Target, NIPSNAP domain-containing protein: MRGEDNMLVEMRTYRITAGKVPEFLKIYQDEGLGIITQYARLRGCWTQDSGTLNSVVFWWAYDDYSHRAAQRERLAADPQWQAFTPRIVPYLEHQESVFLVPAAFCPDV

Starting nanobody binder (both chains numbered sequentially, with no antibody numbering scheme): QLQLVESGGGLVQAGGSMRLSCAASRNATDSIVGWHRQAPGKQRELVAKIYKDVTVYADSVKGRFTISRDNTKNTVYLQMNSLKVEDTAVYYCAAPDIFTADEYWGQGTQVTVSS

Computed backbone of the complex, before any changes:
């Protein structure tokens, strides 16, 4: 697979303060989502129903690593995003980032 | 890479005060700078964290500990008052980056509270 056929997904997992997942999701939806979606394509958002509880998983799609680097730089410089990030700090216990590349049989999402 | 150096630990009597310092090797504006502690036989726990104007404290230290930041020195402080024997632990400074998810830790400083 060459670059034109690739899609890069960044799976970001946030572990949220127990009992606060609905509050976190509402803040993110109301105040953050409209900002970050100008720079990245949201392919999914889930809460974990097993394993590490109180976790929220985002799938952010980019064309490739170069595209992601450029878009993350622009997001980081966005004053609205900078004003948003303090809103979620009280909820964040831990965060992780994992890069995923779709298998050939992966359905479009 | 971001390096963190803790200082200020030592021995103190119960009821006393102590201030810990966490010096960052560069500006850490995209990091949530915080103090964690680990007592013998226990899991590491958050004590306090600061990001921009937001501070968060563990319930066990509210009213006794204050986290603050001096941006001109790239340093975060933990002022610990009314210390208890239960506060005895190794204290670690950490700076997880909210944007990249990279996580940076200091080597720790021992705080021992004697009765």

All structures and binding changes described here were computed predictions, not experimental observations.

The first step made T100E and A101H in the binder's CDR3, where T100 had grazed target R12 and A101 had rested against target Q95. In the modelled complex, the pair reduced affinity, so the starting design remained the parent sequence. The variant could not be placed reliably. Crowding by the larger side chains was one possible cause, though their effects were not separated.

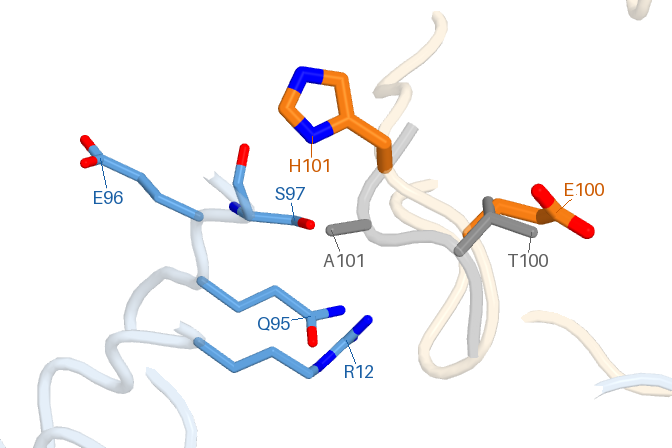
T100E and A101H overlaid on the parent's pose, with old side chains gray, new ones orange, and target R12, Q95, E96 and S97 blue. Throughout, dashed lines are the polar contacts of just the one model drawn; the text follows the consensus of the predictions, so the two can differ.

Step 2 combined K49L and Y51V in CDR2. K49 had hydrogen-bonded to the backbone of target V89 and L92 and touched V89, while Y51 had hydrogen-bonded to target T85 and lain across T85, P86 and V89. Introducing the pair was predicted to lower binding sharply, and it was dropped. No dependable pose emerged, plausibly because neither aliphatic side chain could replace those hydrogen bonds.

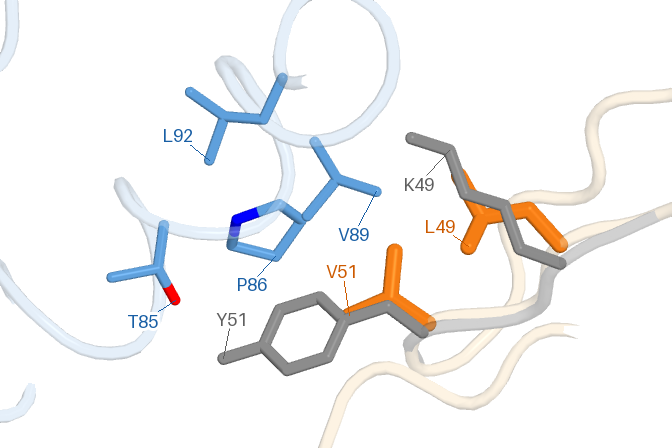
K49L and Y51V overlaid on the parent's pose, with target T85, P86, V89 and L92.

In step 3 the binder was altered by A28T, at a CDR1 position with no persistent target contact. Its modelled grip loosened, and the parent sequence stood. The variant's placement was uncertain, and the contacts did not explain the loss.

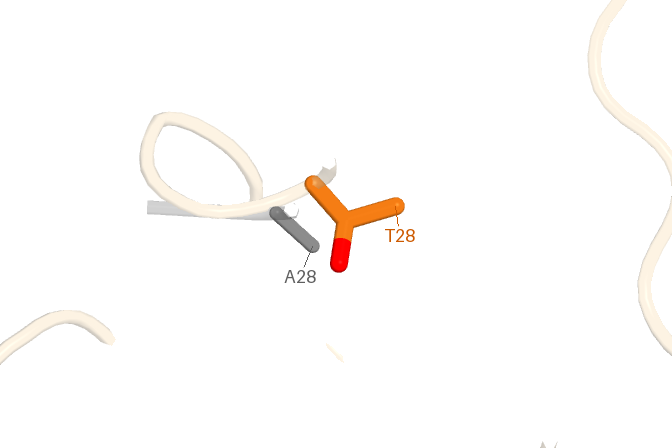
A28T, with no target residue near enough to draw.

Step 4 paired I98D with T100E in CDR3. I98 had nestled against target T85, I88 and L92 and hydrogen-bonded through its backbone to target R12, which T100 only brushed. Predicted affinity was severely compromised, and neither change was kept. The binder found no clear position. Putting a charge against a largely nonpolar patch was a likely cost, though I98D was not tested alone.

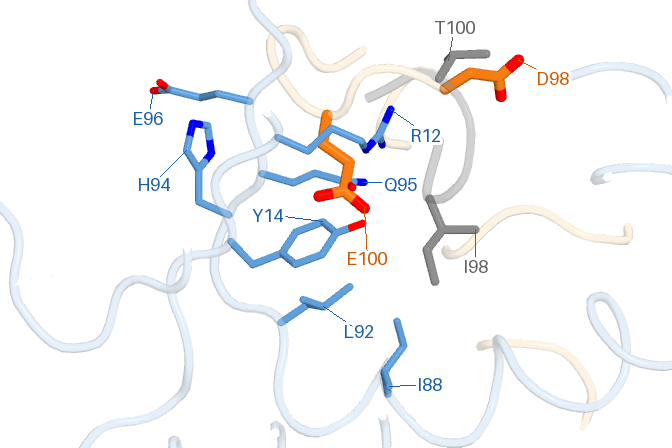
I98D and T100E overlaid on the parent's pose, with target residues including R12, Y14, I88 and L92.

Step 5 tried I98V and T100A, shortening the binder side chains that had met the target's T85, I88 and L92 patch and skimmed its R12. Together they greatly weakened computed binding and were discarded. No trustworthy geometry resulted. Since valine kept the nonpolar character, the loss hinted that size mattered at 98, although T100A could also have contributed.

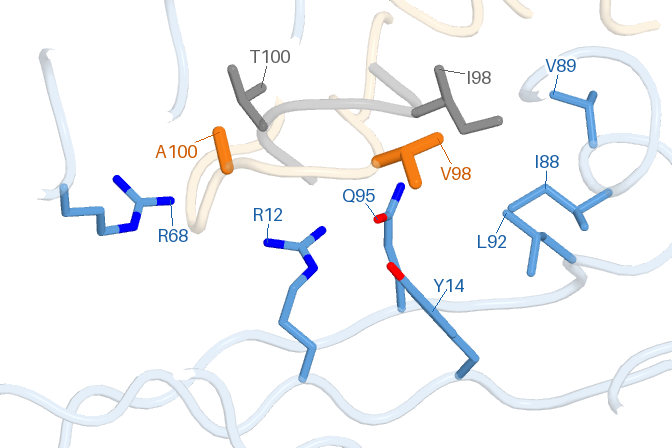
I98V and T100A, with target residues including R12, R68, I88 and L92.

Step 6 made S31Y in CDR1, where the serine had no lasting contact with the target. Against the parent sequence, the variant won on predicted affinity by a wide margin and replaced it. Y31 made no stable contact either, but binder I98 gained a backbone hydrogen bond to target Q95. The ring may have acted indirectly, by steadying the neighbouring loops.

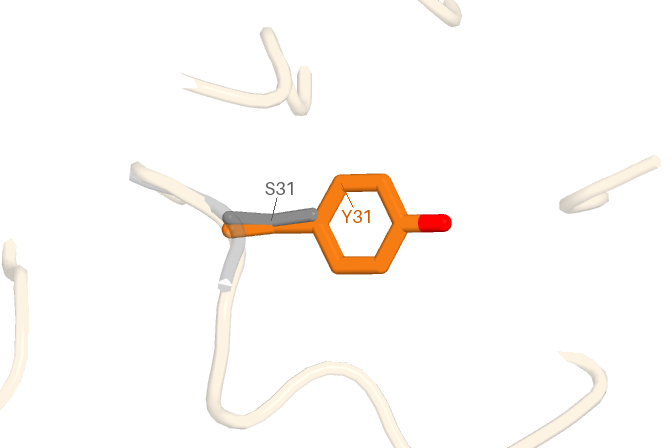
S31Y, with no target residue within drawing distance.

Step 7 added Y51N and I98F to the parent sequence, now carrying Y31. Y51 had covered target T85, P86 and V89 and hydrogen-bonded to T85; I98 had touched target T85, I88 and L92, with backbone bonds to R12 and Q95. The changes were strongly affinity-reducing in the model and were set aside. The pose was unresolved, but lost aromatic packing at 51 or excess bulk at 98 could have been responsible.

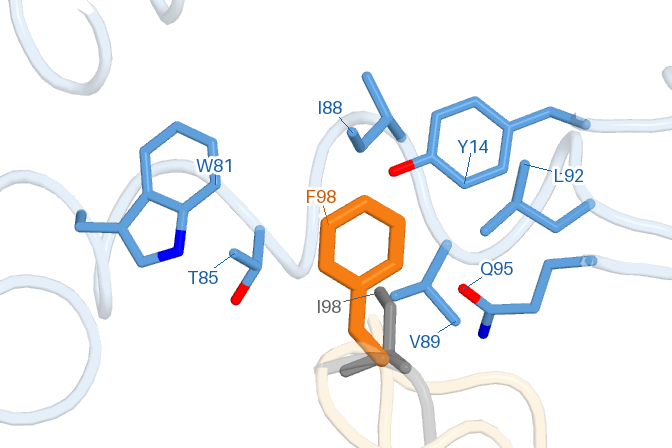
I98F, with target residues including W81, T85, I88 and L92.

Step 8 was V56F, at a CDR2 valine that had leaned on target P90. Introducing it lowered expected binding steeply, so valine stayed. No convincing complex was obtained. As the change came alone and remained hydrophobic, the likeliest reading was that the ring fitted poorly against the proline.

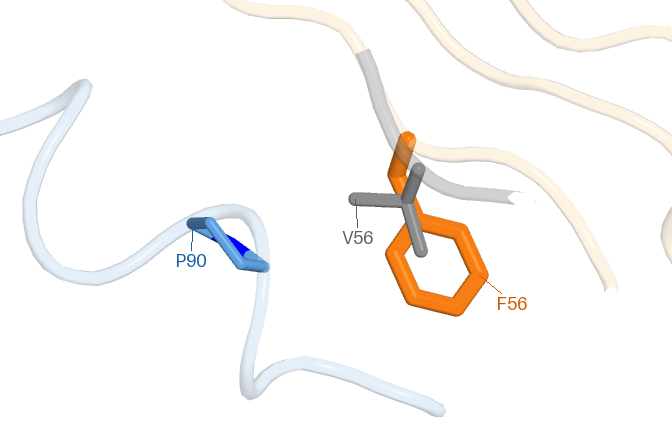
V56F beside target P90.

Step 9 altered the binder by I32Y and I98H. I32, in CDR1, had touched target V89, while I98 had sat against target T85, I88 and L92 and bonded through its backbone to R12 and Q95. The predicted grip became much looser, and the parent sequence was retained. New contacts could not be assigned. Both changes put polar rings where aliphatic side chains had met mostly nonpolar surface, probably a poor match.

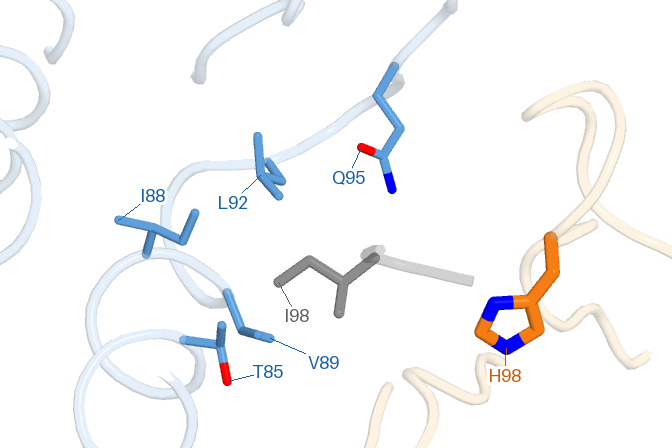
I98H overlaid on the parent's pose, with target T85, I88, V89, L92 and Q95.

Step 10 joined V56T in CDR2 with F99L in CDR3. V56 had contacted target P90; F99 had lain against target R72, L75 and A76, its backbone hydrogen-bonded to R12 and R72. Computed affinity was badly compromised, and the pair was rejected. The binding mode was unclear. Added polarity beside the proline, loss of the broad ring against the target helix, or both may have been to blame.

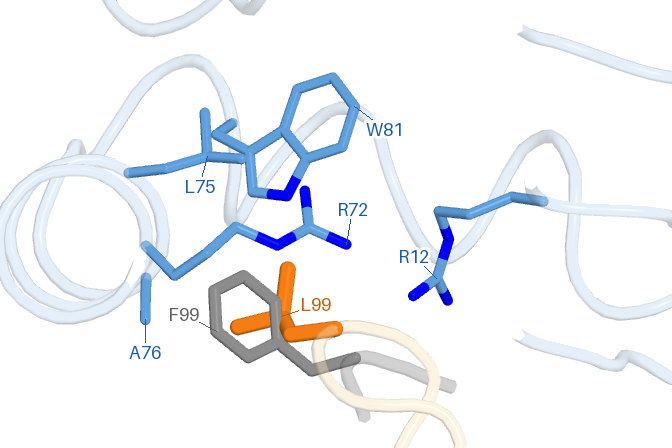
F99L with target R12, R72, L75, A76 and W81.

Step 11 made K52L in CDR2, replacing a lysine that had hydrogen-bonded to the backbone of target Q82. The change weakened predicted binding greatly and was not carried forward. Although no reliable structure resulted, a leucine side chain cannot donate a hydrogen bond, which suggested that this polar link to the helix mattered.

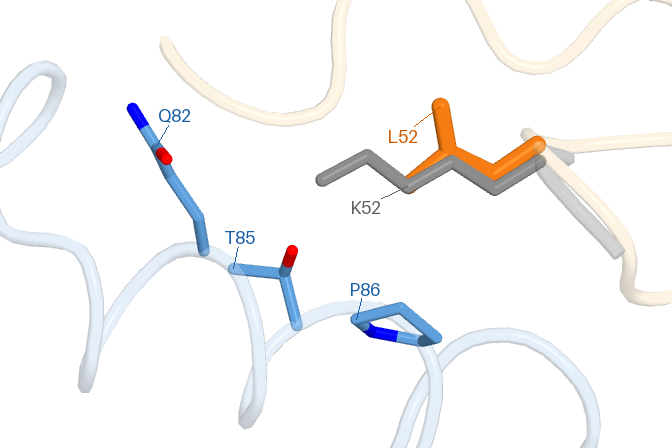
K52L with target Q82, T85 and P86.

Step 12 tested A101S and E103K in CDR3. In this parent sequence, A101 had touched target Q95 and E96, and E103 had hydrogen-bonded to target H94. The variant lost heavily to the parent on modelled affinity and was dropped. Its position on the target was ill defined. The charge reversal may have broken the H94 bond, but the serine's share remained unknown.

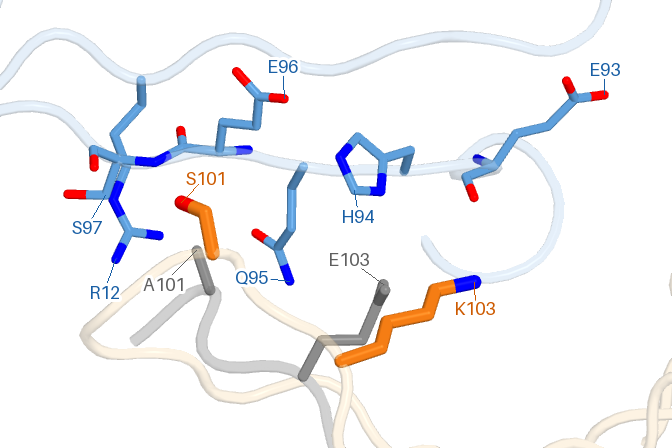
A101S and E103K overlaid on the parent's pose, with target residues including H94, Q95 and E96.

Step 13 combined A28T in CDR1 with T55L in CDR2; neither old residue had consistently touched the target. The pair was affinity-enhancing in the computed complex, and both entered the parent sequence. The new residues also lacked stable contacts, though binder V54 now reached target V89. A small CDR2 adjustment was plausible. A28T alone had fared worse, but that was before S31Y, so the gain could not be assigned to T55L alone.

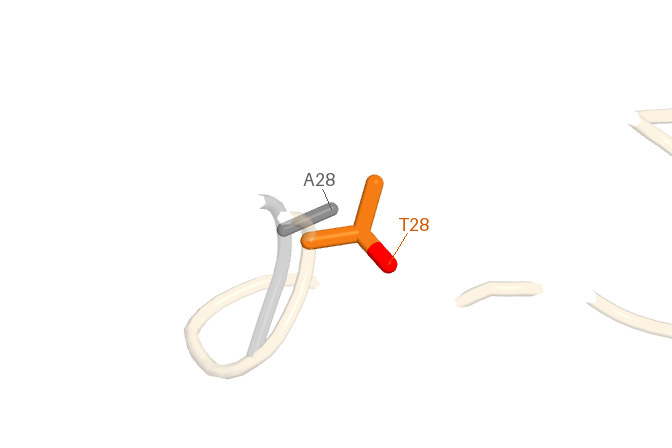
A28T, with no target residue close enough to show.

Step 14 made D97Y and T100D in CDR3. D97 had formed a backbone hydrogen bond to target Q95, and T100 had lightly touched target R12 and S97. Introducing the pair raised predicted binding, and both were carried forward.

Y97 kept the backbone bond. D100 formed salt bridges with target R12 and R68 and a backbone hydrogen bond to Q95, while lying near the like-charged target E10. Binder F99 gained packing with target W81, and binder A101 with target S97, whereas binder I98 lost its contacts with target I88, L92 and Q95. Pairing a carboxylate with the arginines probably outweighed those losses and the repulsion, though neither change was isolated.

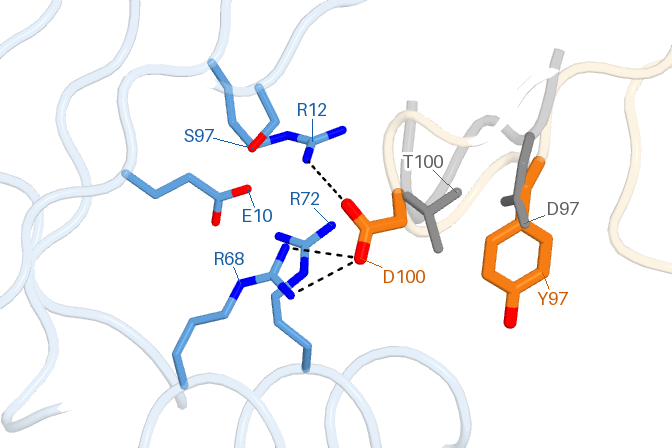
D97Y and T100D with target E10, R12, R68, R72 and S97.

Step 15 paired the reversion Y97D with D102V, also in CDR3. Y97 had bonded through its backbone to target Q95, and D102 had held no regular contact. The binder's modelled grip was greatly loosened, so Y97 and D102 stayed. D97 kept the Q95 bond, and V102 made no lasting contact. Binder D100 lost its links to target R12 and Q95, along with its closeness to E10. Binder F99 gained a backbone bond to target R12 and packing against R72, and binder E103 bonded to target H94. The loop appeared to have shifted at D100's expense, through either change or both.

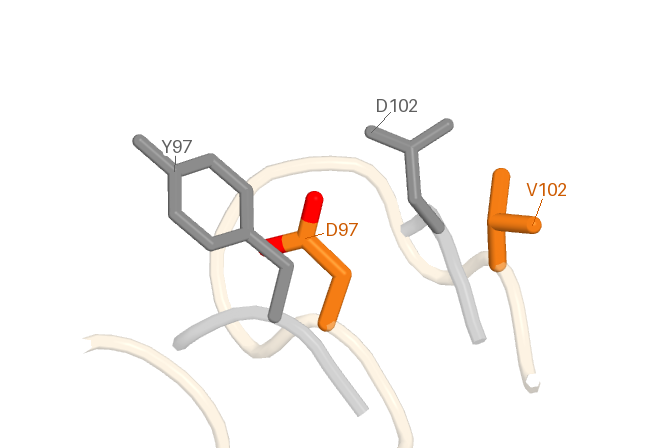
Y97D and D102V, with no target residue in drawing range.

Step 16 was I98N alone, at a binder isoleucine whose remaining contact had been target T85. Expected affinity was severely compromised, and isoleucine was kept. The variant had no well-defined pose. Even with its reduced contacts, this position seemed to need a nonpolar side chain, perhaps partly to hold CDR3 in shape.

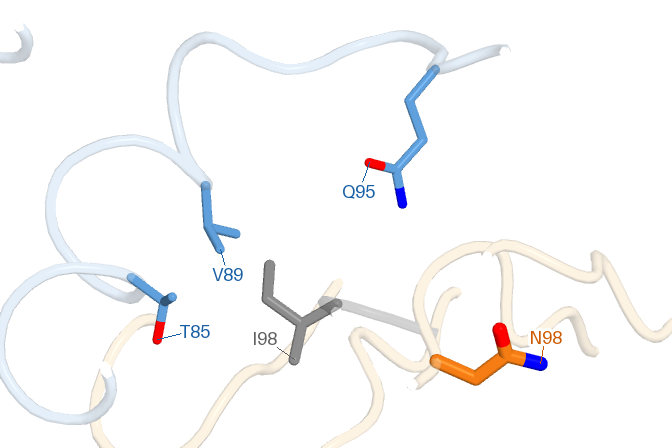
I98N overlaid on the parent's pose, with target T85, V89 and Q95.

Step 17 made F99Y in CDR3, where the phenylalanine had rested on target A76 and W81 and made a backbone hydrogen bond to R72. The change had essentially no effect on predicted binding, and the parent sequence kept F99. Y99 preserved the same contacts, suggesting that the ring did the work and the hydroxyl was merely tolerated.

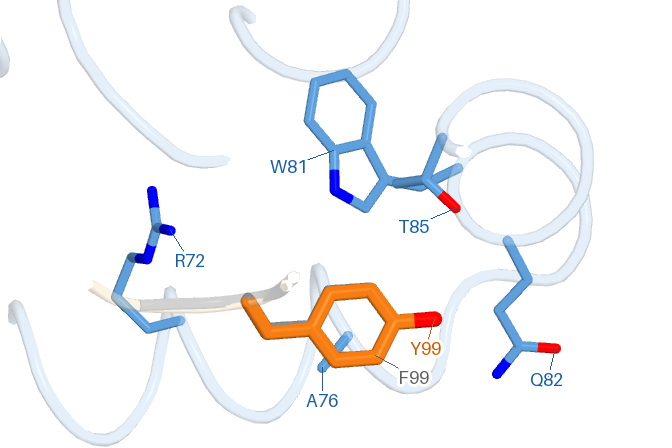
F99Y with target R72, A76, W81, Q82 and T85.

Step 18 tried I32L in CDR1 and Y51M in CDR2. Both old residues had touched target V89, and Y51 had also covered target T85 and P86 and hydrogen-bonded to T85. Against the parent sequence, the variant lost by a large margin on computed affinity and was discarded. No credible pose was found. Methionine lacked tyrosine's ring and hydroxyl, a likely cost, though leucine's different branching could also have hurt.

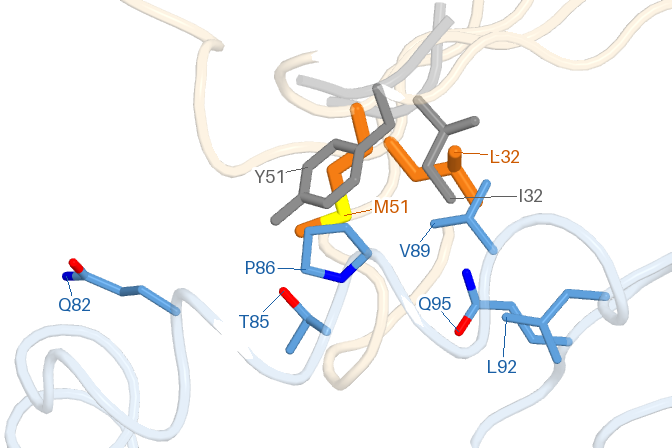
I32L and Y51M, with target residues including T85, P86 and V89.

Step 19 combined I98N with A101L in CDR3. I98 had contacted target T85, and A101 had fitted against target E96 and S97. The pair was predicted to be strongly affinity-reducing and was not kept. The complex could not be modelled with confidence. Because I98N alone had already caused a large loss, little could be inferred about leucine at 101.

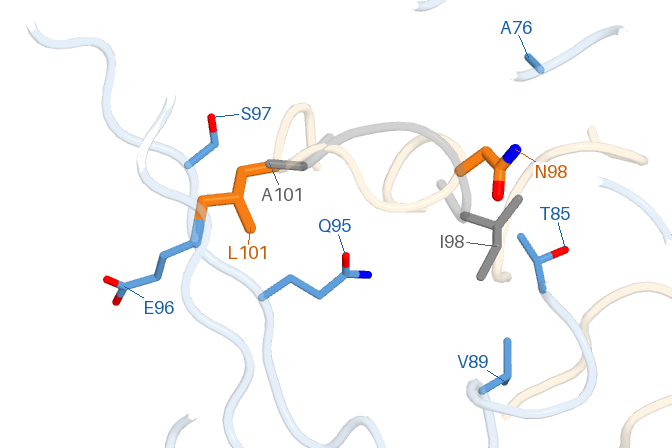
I98N and A101L, with target residues including T85, E96 and S97.

The best design was the step 14 variant, carrying A28T, S31Y, T55L, D97Y and T100D. It ranked far above the start in predicted binding, and its interface was modelled with confidence.

Final sequence: QLQLVESGGGLVQAGGSMRLSCAASRNTTDYIVGWHRQAPGKQRELVAKIYKDVLVYADSVKGRFTISRDNTKNTVYLQMNSLKVEDTAVYYCAAPYIFDADEYWGQGTQVTVSS

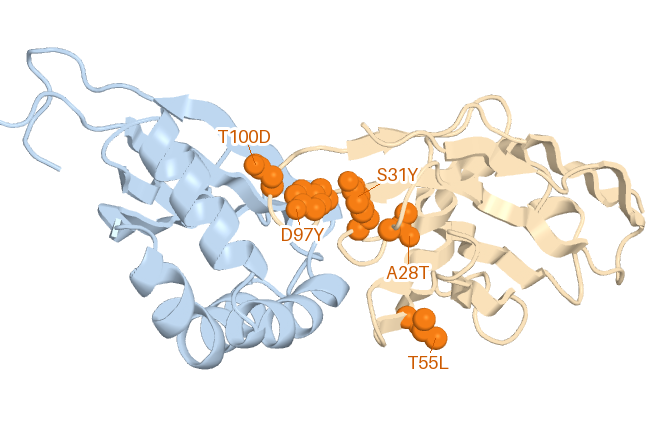
The whole final complex, with the target pale blue, the binder pale orange and side chains that differ from the start as orange spheres.

Overall, the predictions favored a binder that covered the target's helical surface from Q82 to P90 with close packing and hydrogen bonds. Binder I32, V54 and V56 supplied compact aliphatic side chains, Y51 a ring and a hydroxyl, and K49 and K52 donors to the target backbone. In CDR3 they favored isoleucine at 98 against target T85, phenylalanine or tyrosine at 99 against target A76 and W81, and aspartate at 100 beside target R12 and R68, accompanied by binder Y97, with a small alanine at 101 along the target strand. Away from direct contact, binder Y31 was favored on its own, and T28 and L55 as a pair.

The clearest things to avoid in the binder, each predicted from a single change, were phenylalanine at 56, leucine at 52 and asparagine at 98; threonine at 28 also hurt when made alone in the starting design. Paired changes argued less directly against replacing I32, K49, Y51, A101 or E103, resizing I98, removing the ring at 99, or combining Y97D with D102V. Glutamate at 100 appeared only in losing pairs, so the predictions gave no assurance that it could stand in for aspartate.